Scientist: The target is a ferric uptake regulator family protein from Bacteroidota: MDTDLIEDRLQEKKIRPTAMRLLVYNILKEAKGAISLTDIETMFLTNSSLEIPVDRTTIYRTVKTFEKKGVAHAIEQGNGVMAYALCQSNCQENQHKDQHLHFYCERCKKTSCLRDQQIPNVSLPTGYQIHDLNFTAKGICDQCV

The starting minibinder is: MDLIDFFRDFMERLFRRARNAPEEEREALRDEYEENKDFIYMLLLRYFERKEERLERARSREERRRLRERMRRERERAREFFREQNRWIREIFQ

Predicted structure:
């Protein structure tokens, strides 16, 4: 992937591009699903072109900036570990409108982003305020059946 | 992915922004350029440190020789990259 496309995406979301931010973005894009901070660390260490230890605090800060600015969203997996995936194009600063179904496979422990599945609109009683809404399903994925 | 290839276009765009910027913005863009250059330099130092550790764990002389030769080529590419970056930095401030 060209770094100019990553740079443009970050600038659209008002994030100053830096070398570190481009790396983390590229890792999230190549992940093909939601991945944890530990998975990101592992990909830095195991990618044959990288094979470097990057500080976990720096990874965490980068991912949280991406979440805050609507570049990525956080997913509570069924195992208590947070995972992260890139938003498509409709997340806003401090609001995530990239709502879709996340599927946690109990066998392979991976979380998939099922973007083609429709999720229901949710209405709440008067006086309730939604700050965050997540749709997660658990089961066995098609690769583990 | 080759780190040098991954960052080449980004650093060139950053250089062009700094060169074309109004004088009052140029020092800040130079600092931004240098910060990214230094970060890439640190990444490559860590990369080569880990490759050296693997080299010491290689099981055969032939494997060690192949790894050492590949690392020599990669180090030369890295040196050429940073010589280019240093030429660009000098151009901004002439």
């Amino acid at each position: 992937m060209d770094t100019d496309l990553i740079e443009d995406r970050l600038q659209e979301k008002k994030i100053r591009p830096t070398a570190m931010r481009l790396l983390v973005y590229n890792i999230l894009k190549e992940a093909k699903g939601a991945i944890s901070l530990t998975d990101i660390e592992t990909m830095f260490l195991t990618n044959s072109s990288l094979e470097i230890p990057v500080d976990r605090t720096t990874i965490y800060r980068t991912v949280k900036t991406f979440e805050k600015k609507g570049v990525a969203h956080a997913i509570e997996q069924g195992n208590g570990v947070m995972a992260y995936a890139l938003c498509q194009s409709n997340c806003q600063e401090n609001q995530h409108k990239d709502q879709h179904l996340h599927f946690y496979c109990e066998r392979c422990k991976k979380t998939s982003c099922l973007r083609d599945q429709q999720i229901p609109n949710v209405s709440l009683p008067t006086g309730y305020q939604i700050h965050d809404l997540n749709f997660t399903a658990k089961g066995i994925c098609d690769q583990c059946v | 992915m080759d780190l040098i290839d991954f960052f080449r276009d980004f650093m060139e765009r950053l250089f062009r922004r700094a060169r074309n910027a109004p004088e009052e913005e140029r020092e800040a863009l130079r600092d931004e350029y240098e910060e990214n250059k230094d970060f890439i330099y640190m990444l490559l130092l860590r990369y080569f440190e880990r490759k050296e550790e693997r080299l010491e764990r290689a099981r055969s002389r032939e494997e060690r020789r192949r790894l050492r030769e590949r690392m020599r080529r990669e180090r030369e590419r890295a040196r050429e990259f940073f010589r280019e970056q240093n030429r660009w930095i000098r151009e901004i401030f002439q």

How does it sit?

Colleague: All structures and binding effects here are predictions, not experimental findings. On the binder's first helix, Phe6, Phe7 and Phe10 cover a patch around target Ala19, Leu22 and Leu23. Its second helix runs from target Arg16, past Ala19 and Met20, to the target loop carrying Leu50, Glu51 and Ile52. Each trial alters the template, meaning the best binder so far, and is compared with it.

Scientist: Is Ile40→Leu + Arg54→Phe likely to harm binding?

Colleague: Yes, likely very harmful. On the second helix, Ile40 rests against target Ala19, and Arg54 forms a salt bridge with target Glu51. The variant has no reliable pose, and neither substitution can be blamed alone.

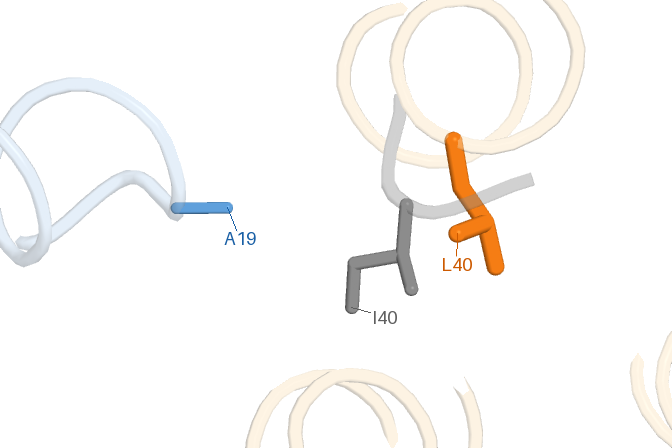
Ile40→Leu beside target Ala19, with the old side chain gray, the new one orange and target residues blue. Dashes in these pictures mark polar contacts in a single prediction; a bond that most other predictions lack is treated as absent in the text.

Scientist: Any binding penalty from Ile40→Tyr?

Colleague: Yes, a large predicted penalty. The binder's placement becomes uncertain, perhaps because an aromatic ring cannot fit where isoleucine meets target Ala19.

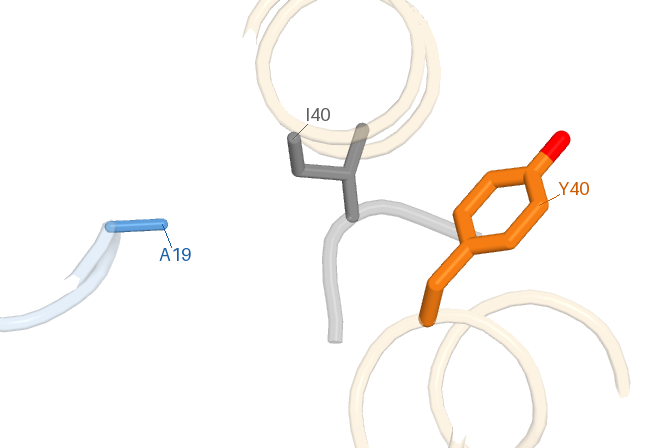
Ile40→Tyr beside target Ala19.

Scientist: Does Glu32→Asp + Ile40→Tyr strengthen or weaken the complex?

Colleague: It is predicted to weaken it greatly, leaving no dependable pose. Shortening Glu32 might strain its salt bridge with target Arg16, but the tyrosine is already very damaging alone.

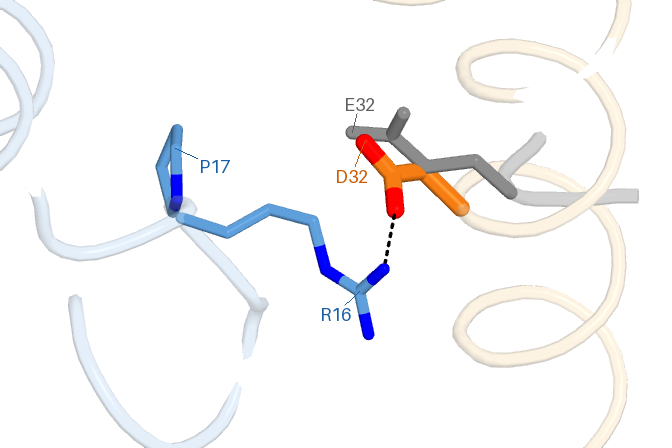
Glu32→Asp near target Arg16 and Pro17.

Scientist: Is Phe10→Gln + Phe39→Gln likely to be harmful?

Colleague: Yes, likely harmful. Phe10 lies against target Glu7, Pro17, Thr18, Ala19 and Leu22, and Phe39 against target Ala19 and Met20. Polar amides may cover this surface poorly, though the pose is uncertain and their effects cannot be separated.

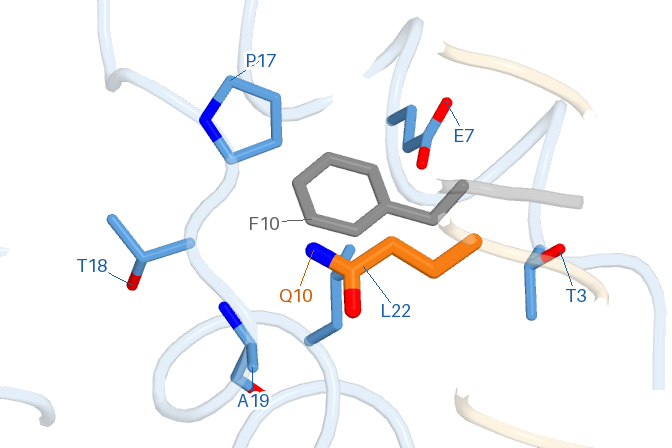
Phe10→Gln near target Pro17, Ala19 and Leu22.

Scientist: Any penalty from Phe10→Glu?

Colleague: Yes, a large one is expected. No convincing pose emerges. Burying a charge where the ring meets target Ala19 and Leu22 is probably costly.

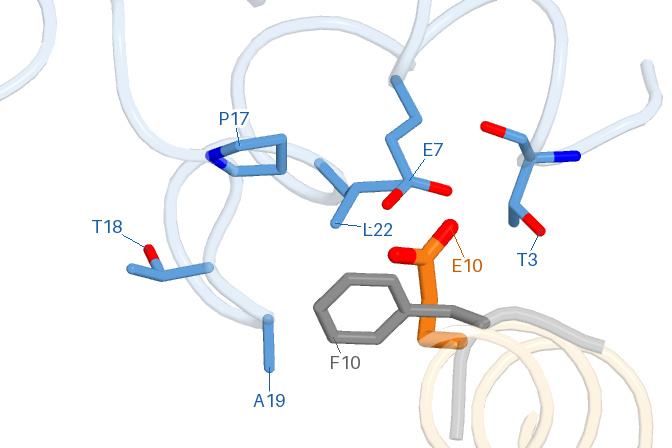
Phe10→Glu laid onto the template's pose, near target Ala19 and Leu22.

Scientist: Does Met1→Arg strengthen or weaken binding?

Colleague: It weakens predicted binding. The binder's first residue trades its backbone hydrogen bond with target Ser49 for a bond to the backbone of target Met1. That may loosen its hold on the target loop.

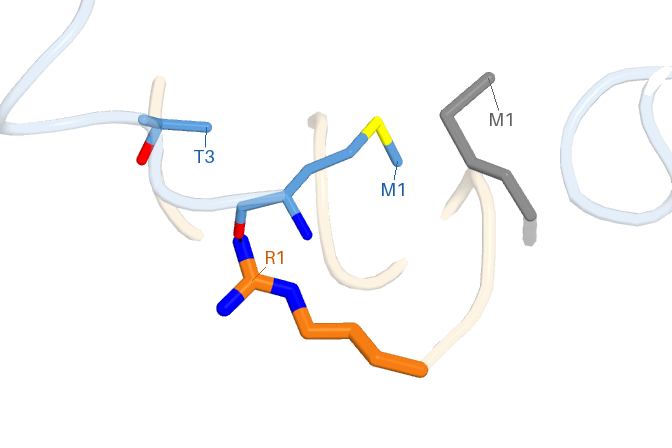
Binder Met1→Arg near target Met1 and Thr3, with the old binder laid onto the new pose.

Scientist: Is Tyr47→Arg likely to hurt?

Colleague: No, likely beneficial, and it becomes the template. On the second helix, tyrosine leans on target Leu50 and Ile52. Arginine instead lies along target Glu51 and hydrogen-bonds to the target backbone at Ser48 and Leu50. A long hydrogen-bond donor seems to suit this loop's carbonyls.

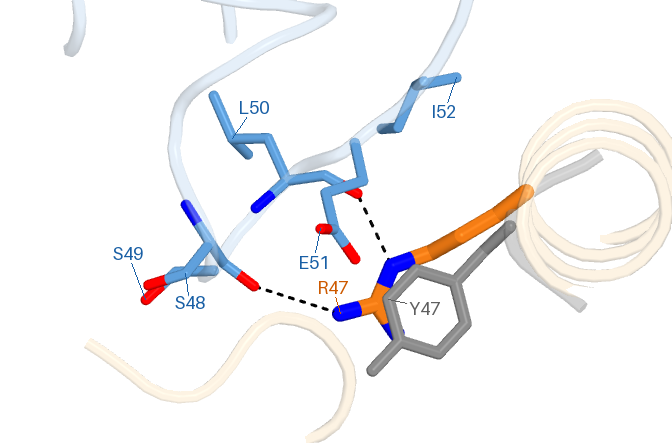
Tyr47→Arg beside target Ser48 through Ile52.

Scientist: Any binding penalty from Phe7→Asn?

Colleague: Yes, a severe computed penalty. Phe7 covers target Ala19 and Leu23, a nonpolar surface that a small amide probably cannot shield. The variant cannot be placed reliably.

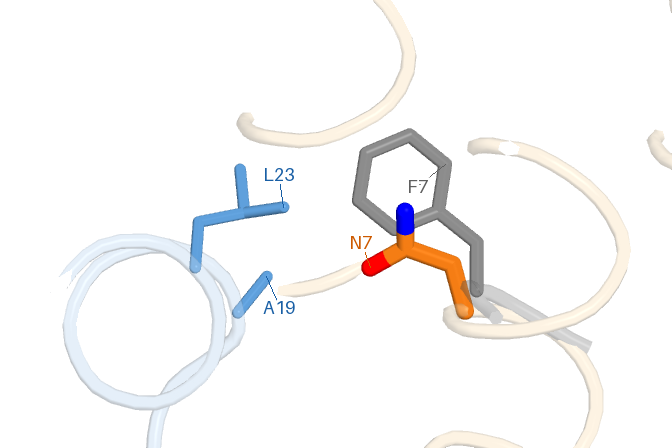
Phe7→Asn laid onto the template's pose, near target Ala19 and Leu23.

Scientist: Does Leu3→Thr + Arg50→Tyr strengthen or weaken the complex?

Colleague: Neither, as modelled, so the template stays. Leu3 only grazes the target, whereas threonine bonds to the backbone of target Ser49. Tyr50 keeps arginine's contact with target Leu45 and adds target Glu51 and Pro53, while binder Phe39 loses target Ala19. New contacts need not bring a net gain.

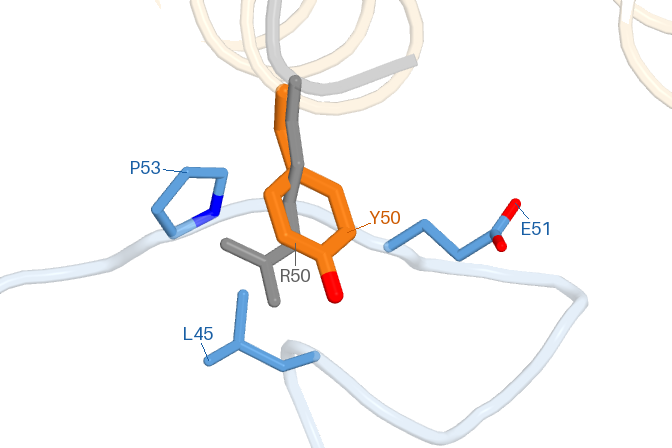
Arg50→Tyr near target Leu45, Glu51 and Pro53.

Scientist: Is Glu32→His likely to be harmful?

Colleague: No, likely beneficial, and it joins Arg47 in the template. Histidine gives up the salt bridge with target Arg16 but still rests against it, hydrogen-bonding to it and to the backbone of target Pro17. Binder Asn36 also gains contact with target Thr18. A close polar fit may matter more here than opposite charge.

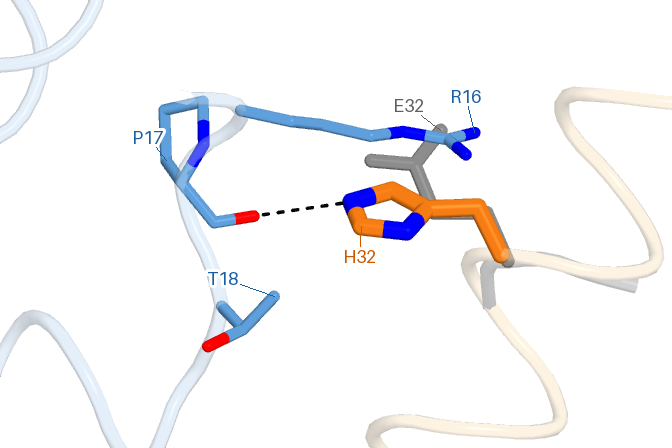
Glu32→His near target Arg16, Pro17 and Thr18.

Scientist: Any penalty from Phe10→Met?

Colleague: Yes, a large predicted one. Methionine still touches target Thr18, Ala19 and Leu22 but loses target Glu7 and Pro17. Being hydrophobic is apparently not enough without the ring's breadth.

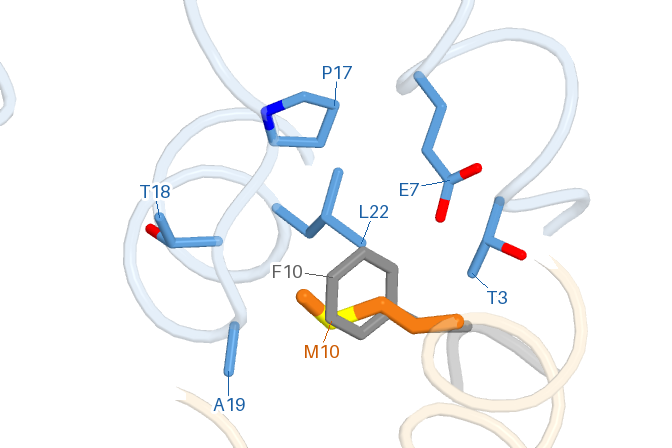
Phe10→Met near target Glu7, Pro17, Ala19 and Leu22.

Scientist: Does Phe39→Glu + Arg47→Lys strengthen or weaken binding?

Colleague: It strengthens predicted binding, and both enter the template. Phe39 touches target Ala19 and Met20, whereas glutamate keeps the latter contact and bonds to its backbone. Arg47, in this template, bonds to the target backbone at Ser49 and Leu50. Lysine keeps the Leu50 bond and adds a salt bridge with target Glu51.

Elsewhere, binder Asp9, Leu43 and Arg50 pick up target Thr3, Met20 and Pro53, respectively. Better polar pairing may explain the gain, but neither substitution earns sole credit.

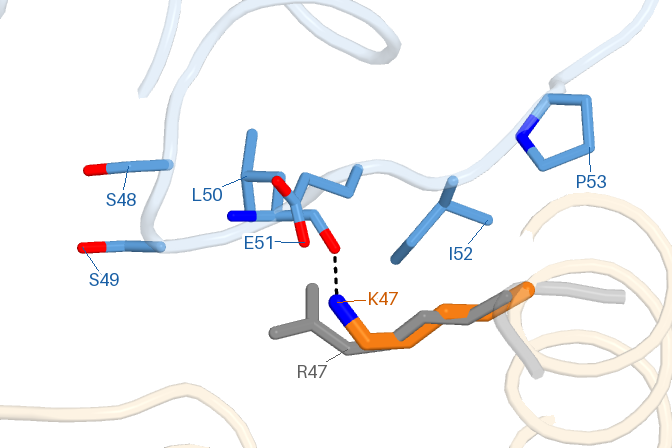
Arg47→Lys beside target Ser48 through Pro53.

Scientist: Is Phe10→Ser + Leu43→Trp likely to do harm?

Colleague: Yes, likely a great deal, and no trustworthy pose remains. Serine removes the broad ring, while tryptophan may crowd leucine's place against target Met20 and Ile52. Its own effect is unknown, since losing Phe10 could suffice.

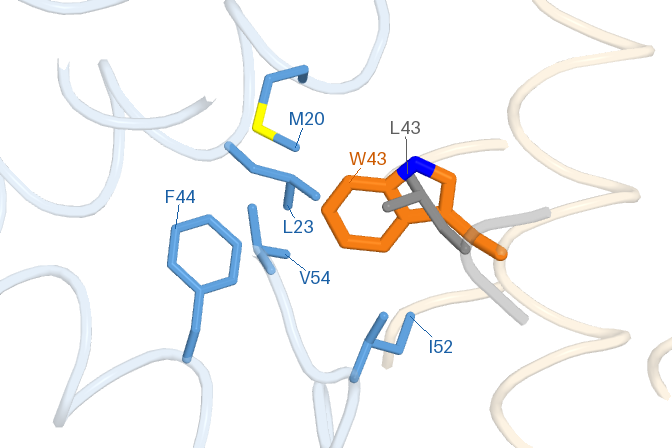
Leu43→Trp near target Met20, Leu23 and Ile52.

Scientist: Any penalty from Asn36→Gln?

Colleague: None predicted, and no bonus either, so Asn36 stays. Both amides touch target Thr18 and bond to the backbone of target Ala19, which may explain the tolerance. Binder Arg13 gains packing against target Glu7, while binder Glu39 loses it against target Met20.

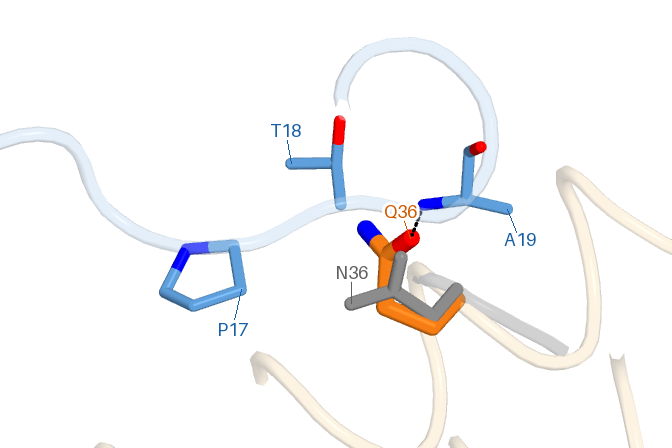
Asn36→Gln near target Pro17, Thr18 and Ala19.

Scientist: Does Lys51→Leu strengthen or weaken the complex?

Colleague: Neither, by prediction, and the template stands. Leucine only brushes target Glu51, and the salt bridges to it from both Lys51 and Lys47 disappear, as does binder Asp9's bond to target Thr3. However, binder Lys47 now rests against that glutamate and binder Glu74 no longer sits close to it, so reduced repulsion may compensate.

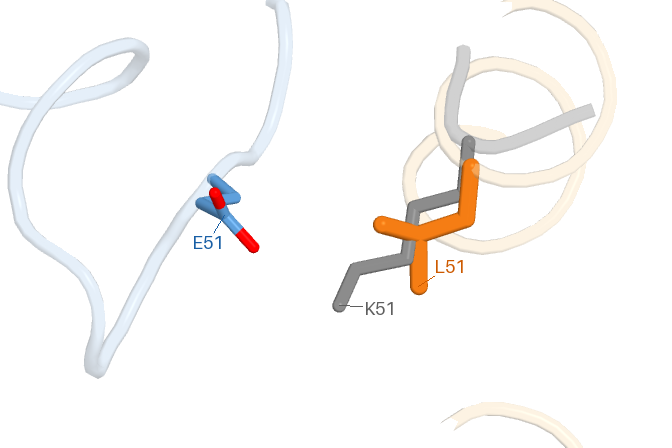
Lys51→Leu beside target Glu51.

Scientist: Is Arg54→Lys likely to be harmful?

Colleague: No, likely neutral, and it is not kept. Either positive side chain pairs with target Glu51, which seems sufficient even though binder Lys51 loses its packing there.

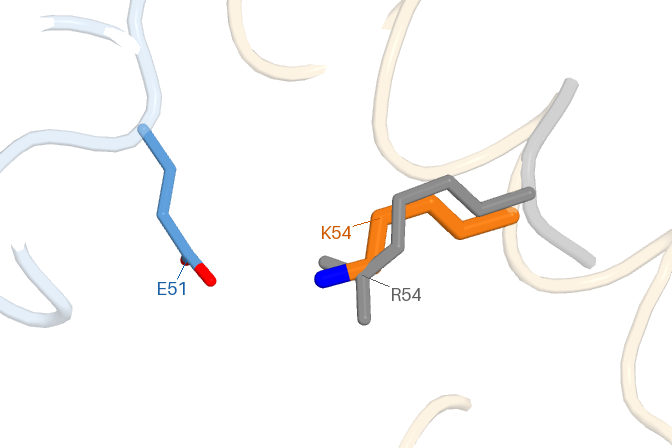
Arg54→Lys beside target Glu51.

Scientist: Any penalty from Asp9→Gly + Arg17→Leu?

Colleague: None expected, and no bonus, so neither is kept. On the first helix, glycine drops a hydrogen bond to target Thr3 but also removes a like charge near target Asp2. Leucine loses the salt bridge with target Glu7, while binder Met1 gains contact with target Ser49 and Leu50. These changes may cancel.

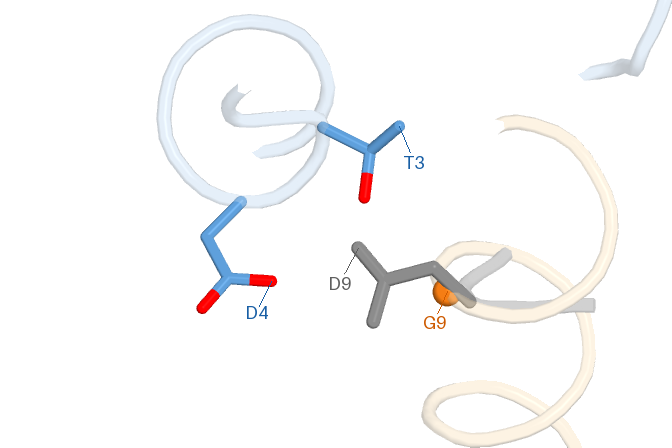
Asp9→Gly near target Thr3 and Asp4.

Scientist: Does Arg70→Tyr strengthen or weaken binding?

Colleague: Neither, as computed, so Arg70 stays. From the third helix, arginine pairs with target Glu51, whereas tyrosine makes no lasting contact. Binder Lys47 also loses its bridge, but binder Glu74 is no longer near that glutamate, and binder Met1 bonds to target Ser49. These and other shifts may balance.

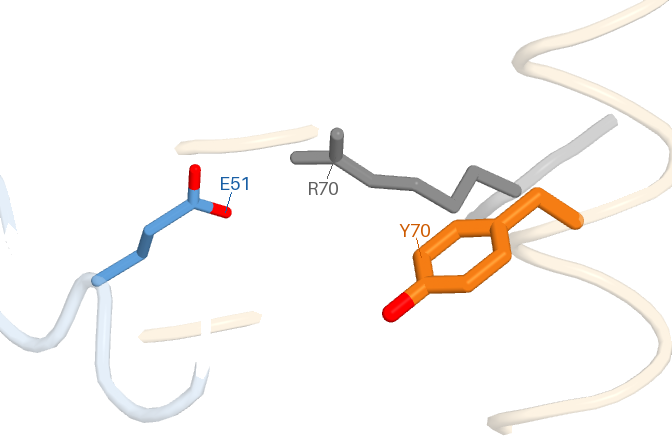
Arg70→Tyr with target Glu51.

Scientist: Is Phe6→Tyr + Glu39→Asn likely to harm binding?

Colleague: Yes, likely very harmful. Tyrosine keeps target Thr3, Leu22 and Leu23 and bonds to the Leu22 backbone, but loses target Met1. Asparagine gives up glutamate's hold on target Met20, and binder Arg54 loses its bridge to target Glu51. Burying a hydroxyl or losing those contacts could be responsible.

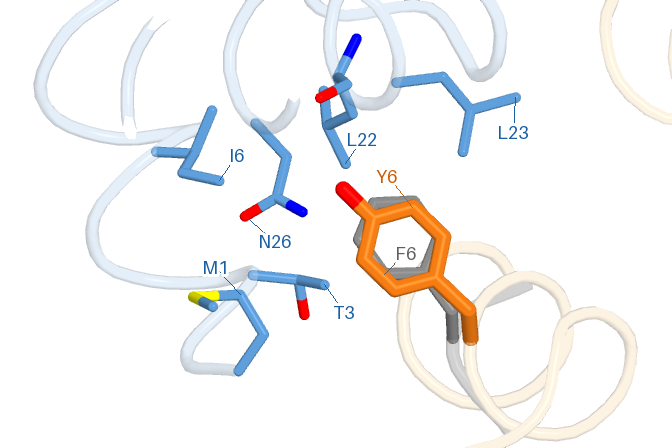
Phe6→Tyr near target Met1, Thr3, Leu22 and Leu23.

Scientist: Which design is best overall?

Colleague: The one carrying Glu32→His + Phe39→Glu + Tyr47→Lys, predicted to bind far better than the start, with a confidently modelled interface.

Its sequence is: MDLIDFFRDFMERLFRRARNAPEEEREALRDHYEENKDEIYMLLLRKFERKEERLERARSREERRRLRERMRRERERAREFFREQNRWIREIFQ

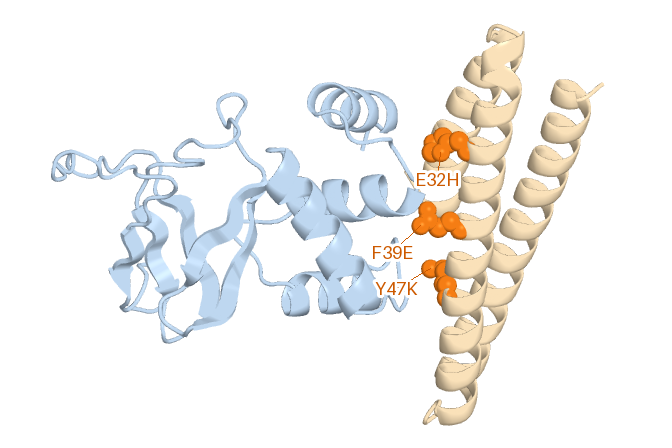
The final complex, with the target pale blue, the binder pale orange and side chains that differ from the start as orange spheres.

Scientist: What does this target want from a binder?

Colleague: The predictions favor phenylalanines at binder positions 7 and 10, over the patch around target Ala19, Leu22 and Leu23. They also favor keeping binder Ile40, along with Phe6 and Leu43, though those two are only changed in pairs.

Around that core, they favor polar side chains that reach the target backbone: histidine at 32 for target Pro17, an amide at 36 for target Ala19, and glutamate at 39 together with lysine at 47 for target Met20 and Leu50. Positive charge near target Glu51 seems suitable, although binder Lys51 or Arg70 can each be replaced without a clear predicted cost.

They argue against polar replacements for binder Phe7 or Phe10, even methionine at 10, a bulky ring at 40 and arginine at the binder's first position.